Nanobody side chains at a galactanase surface

A loop tryptophan, a broad aromatic face among acidic side chains, marks this site on the target, the arabinogalactan endo-beta-1,4-galactanase (ganB) of Cellvibrio japonicus. The binder is a nanobody of 121 residues. All structures and binding outcomes here are computed predictions, and none is measured.

Target sequence: NTGVADNTPFYVGADLSYVNEMESCGATYRDQGKKVDPFQLFADKGADLVRVRLWHNATWTKYSDLKDVSKTLKRAKNAGMKTLLDFHYSDTWTDPEKQFIPKAWAHITDTKELAKALYDYTTDTLASLDQQQLLPNLVQVGNETNIEILQAEDTLVHGIPNWQRNATLLNSGVNAVRDYSKKTGKPIQVVLHIAQPENALWWFKQAKENGVIDYDVIGLSYYPQWSEYSLPQLPDAIAELQNTYHKPVMIVETAYPWTLHNFDQAGNVLGEKAVQPEFPASPRGQLTYLLTLTQLVKSAGGMGVIYWEPAWVSTRCRTLWGKGSHWENASFFDATRKNNALPAFLFFKADYQASAQAE

Starting nanobody: EVQLVESGGGLVQPGGSLTLSCAASGFTVDHQQLAWYRQAPGKKRELVAGIYSGGKTYYMDSVKGRFTISRDNAKNSVYLQMNSLRAEDTAVYYCARETYTKYGYDTSQHWGQGTLVTVSS

Numbering is sequential along each chain and follows no antibody scheme. At the start, that tryptophan, W226, touches Y100 and K102 of the binder's CDR3 loop. CDR1 meets the target's W202 and H158, while CDR2 lies along its N199, S227 and E228. Each mutant is compared with the baseline, the best design so far.

1. T101S+K102R, in CDR3, makes predicted binding stronger. The binder's T101 hydrogen bonds to target D95, whereas serine only grazes D95 and K98. Arginine keeps the lysine's salt bridges to target E144 and E253, loses the contact with W226 and adds a hydrogen bond to Y223. Binder Y105 also shifts from target W321 to the backbone of G267 and N268. Arginine's broad charged group may suit this acidic, aromatic pocket, but neither change can be credited alone. Both enter the baseline.

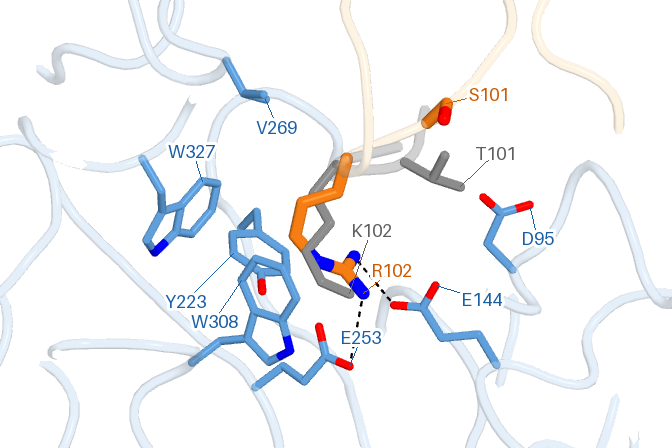
T101S+K102R, with old side chains in gray, new ones in orange and target residues, including D95, E144, Y223 and E253, in blue. These views use one predicted model apiece and draw its polar contacts as dashes; some don't hold up in repeat predictions, and the text doesn't count them.

2. With R97H, in CDR3, the modelled interaction gets much weaker. The binder's arginine forms a salt bridge with target E97 and rests against H158; with histidine, the nanobody cannot be placed reliably. Shorter and mostly uncharged, histidine probably cannot sustain that bridge.

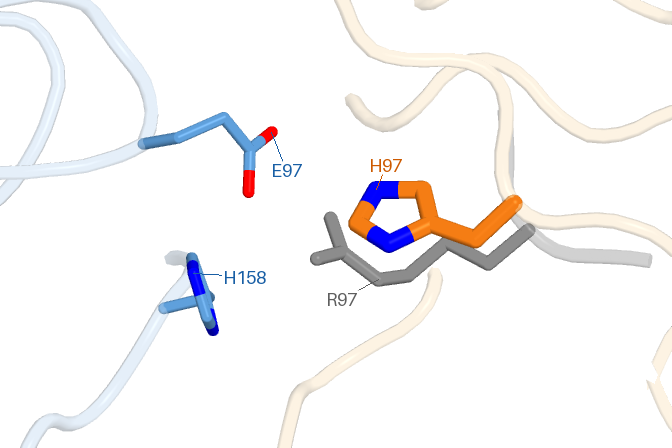
R97H, shown with target E97 and H158.

3. Q33F, in CDR1, is expected to be a much weaker binder. The glutamine has no steady contact with the target, and the mutant has no dependable binding geometry, so the contacts do not explain the loss.

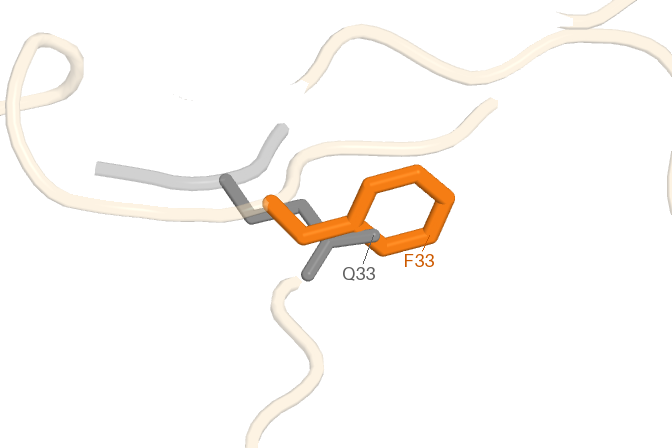
Q33F, with no target residue near enough to draw.

4. Under Y52H+S101T, predicted binding is much weaker. In the baseline, Y52 of CDR2 lies against target S227 and E228, while S101 of CDR3 brushes target D95 and K98. The mutant's placement is uncertain. Because threonine at 101 is accommodated in the starting design, the lost tyrosine is the likelier cause, though this pair cannot establish that.

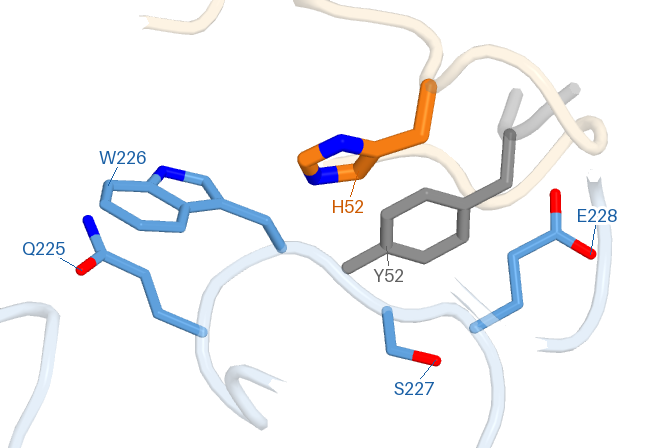
The Y52H change, shown with target Q225, W226, S227 and E228.

5. Q33W is expected to be a stronger binder. Where glutamine makes no lasting contact, the new CDR1 tryptophan settles against target W226. In CDR3, T99 gains a hydrogen bond to target E97, Y100 trades its bond to target E144 for one to E198, and Y105 loses contacts with target G267 and N268. Given the phenylalanine result, aromatic character alone seems insufficient, and the size or shape of the indole may matter. W33 joins the baseline.

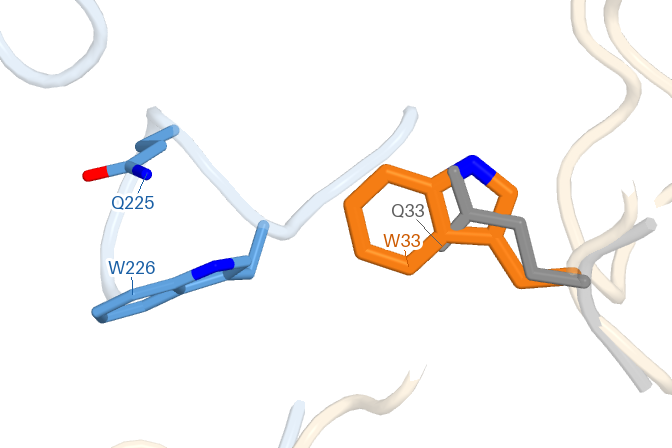
Q33W, shown with target Q225 and W226.

6. S108H, in CDR3, leaves predicted binding about the same. Neither side chain engages the target steadily. New contacts elsewhere, with target V157 and H158, may offset lost hydrogen bonds to E97 and E198. The baseline keeps serine.

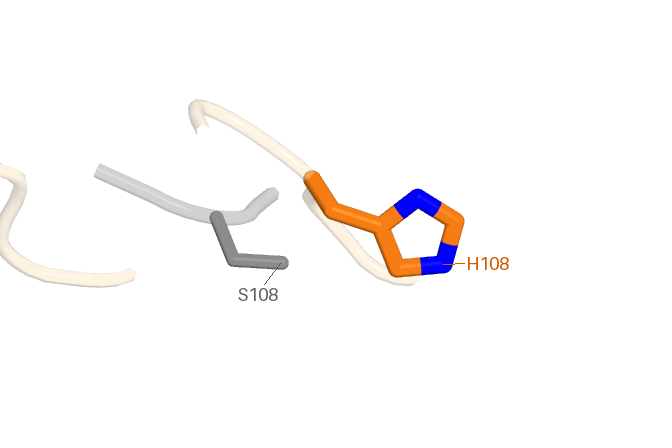
S108H, with no target residue within drawing range.

7. T99E, in CDR3, makes the modelled interaction much weaker. The threonine touches and hydrogen bonds to target E97, while the mutant yields no trustworthy complex. A plausible reading is that glutamate removes a hydrogen bond donor and brings negative charge up to an acidic loop.

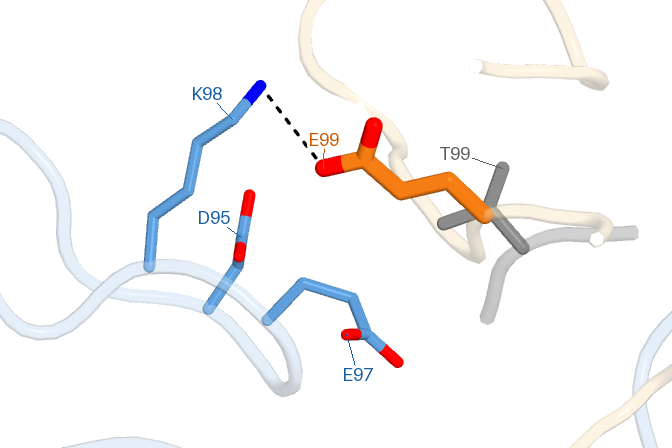
T99E, shown with target D95, E97 and K98.

8. For Y100T, also in CDR3, predicted binding is weaker. The tyrosine spans target P96, Q196, E198 and N199 and hydrogen bonds to E198. Threonine touches only W226. It is probably too short to cover the same surface, and gains elsewhere, such as a backbone hydrogen bond from binder G104 to target W321, do not appear to compensate.

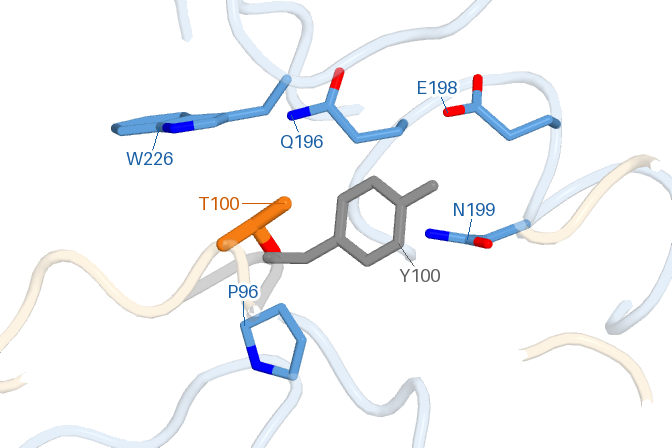
Y100T, shown with target P96, Q196, E198, N199 and W226.

9. Y52H on its own is expected to be a much weaker binder. The tyrosine's packing against target S227 and E228 gives way to an uncertain arrangement. This change is thus damaging without S101T, perhaps because the smaller, more polar ring covers that loop poorly.

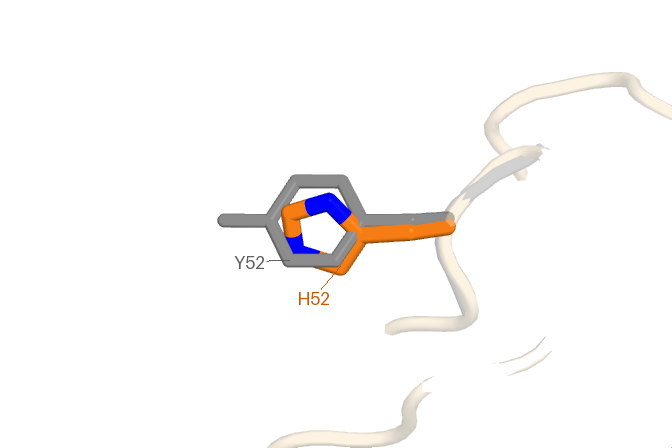
Y52H, with the old binder laid onto the new pose and no target residue close enough to draw.

10. With S108Y, the modelled interaction gets much stronger. The new CDR3 tyrosine lies against target E97 and K98, a contact that neither serine nor histidine holds, so its longer reach is a likely reason. Binder S101 also gains packing with target E97, and binder Y103 with target H326, while Y105 leaves target W321. Y108 is carried forward.

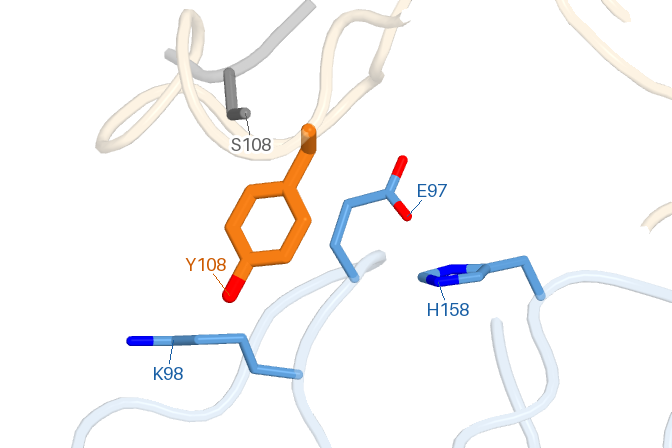
S108Y, shown with target E97, K98 and H158.

11. H31W, in CDR1, makes predicted binding much weaker. The histidine sits against W202 on a target helix, and the mutant has no well-defined position on the target. Tryptophan may be too bulky for this spot.

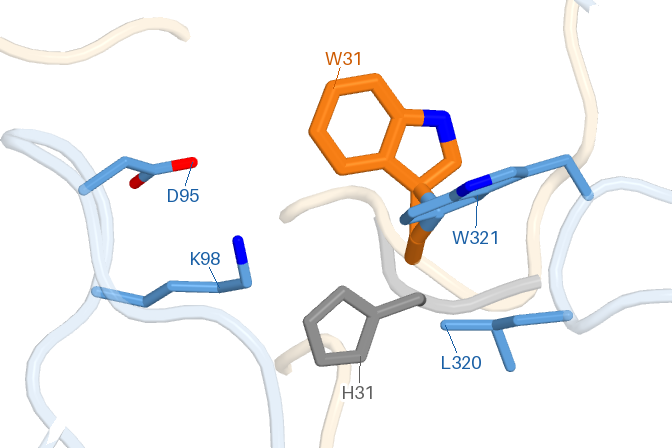
H31W, with the old binder laid onto the new pose and target D95, K98, L320 and W321 drawn.

12. S53I, in CDR2, is expected to be a much weaker binder. The serine hydrogen bonds to target N199; with isoleucine, no reliable complex emerges. Losing the hydroxyl, adding a branched hydrophobic group at a polar contact, or both could be responsible.

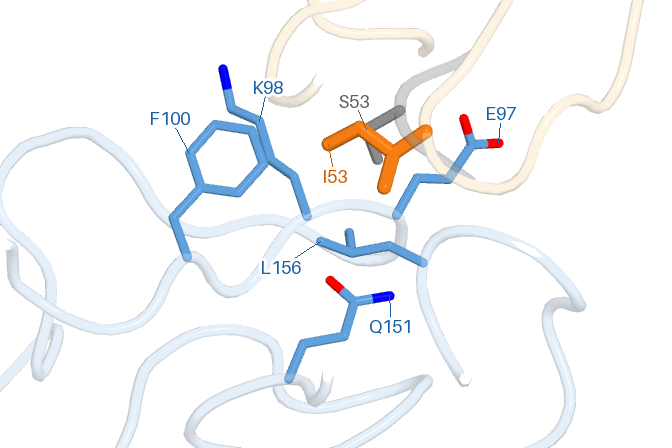
S53I, with the old binder superposed on the new pose and target E97, K98, F100, Q151 and L156 drawn.

13. After G55N, in CDR2, the modelled interaction is much weaker. The glycine only skims target E228 and the mutant's geometry is uncertain, so contacts explain little. The loop may need a backbone shape that glycine adopts most easily.

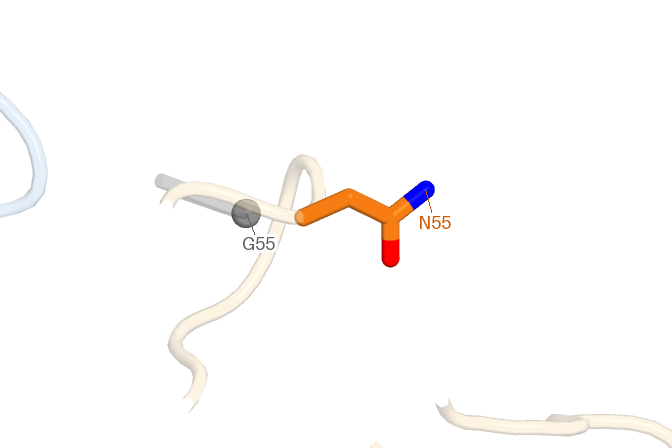
G55N, with the old binder superposed on the new pose and no target residue near enough to show.

14. With K56H, in CDR2, predicted binding is much weaker. The lysine hydrogen bonds to target Q233 and the backbone of E228. Histidine still touches E228 and bonds to it through its own backbone, but no longer reaches Q233. Binder Y52, R97 and T99 lose contacts too. Lysine's length and charge probably suit this acidic patch better, and the baseline keeps it.

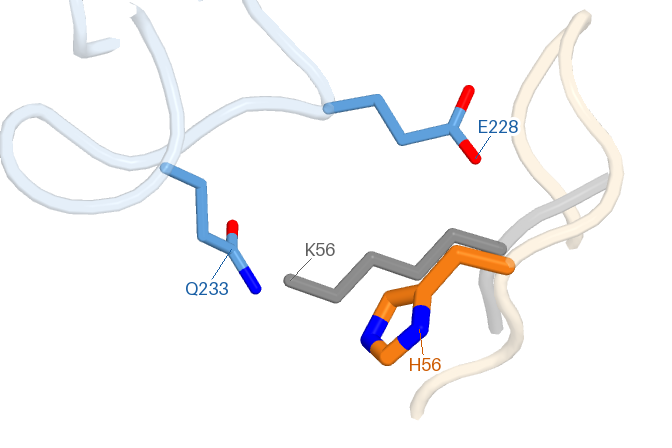
K56H, shown with target E228 and Q233.

The best design overall is mutant 10, which carries Q33W+T101S+K102R+S108Y and is expected to be a much stronger binder than the start.

Final nanobody: EVQLVESGGGLVQPGGSLTLSCAASGFTVDHQWLAWYRQAPGKKRELVAGIYSGGKTYYMDSVKGRFTISRDNAKNSVYLQMNSLRAEDTAVYYCARETYSRYGYDTYQHWGQGTLVTVSS

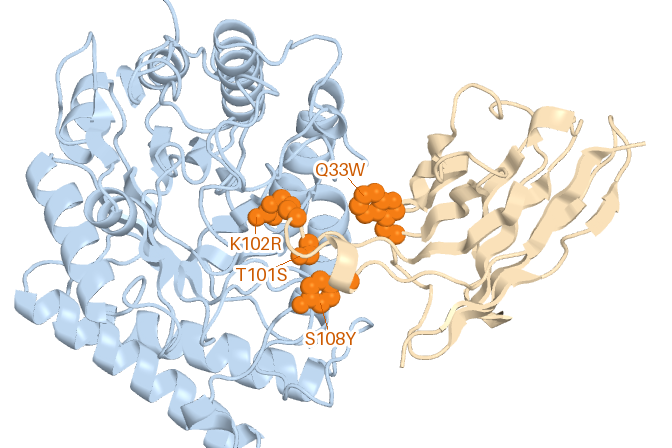
The whole final complex, with the target in pale blue, the binder in pale orange and the side chains that differ from the start as orange spheres.

The predictions favor a binder that meets this target's glutamates with long, positive side chains: R97 at target E97, R102 at target E144 and E253, and K56 beside target E228. The support for R102 comes only in combination with S101. Around these charges they favor particular rings: W33 on target W226, Y108 on target E97 and K98, Y100 across target P96, Q196, E198 and N199, Y52 on target S227 and E228, and H31 on target W202. Small hydroxyl side chains at binder positions 53 and 99 supply hydrogen bonds, and glycine is preferred to asparagine at 55.

In the binder, the predictions argue against histidine at 52, 56 or 97, an acid at 99, a short side chain at 100, added hydrophobic bulk at 31 or 53, and phenylalanine at 33. Aromatic residues are not interchangeable on this surface, so each ring should be matched to its position.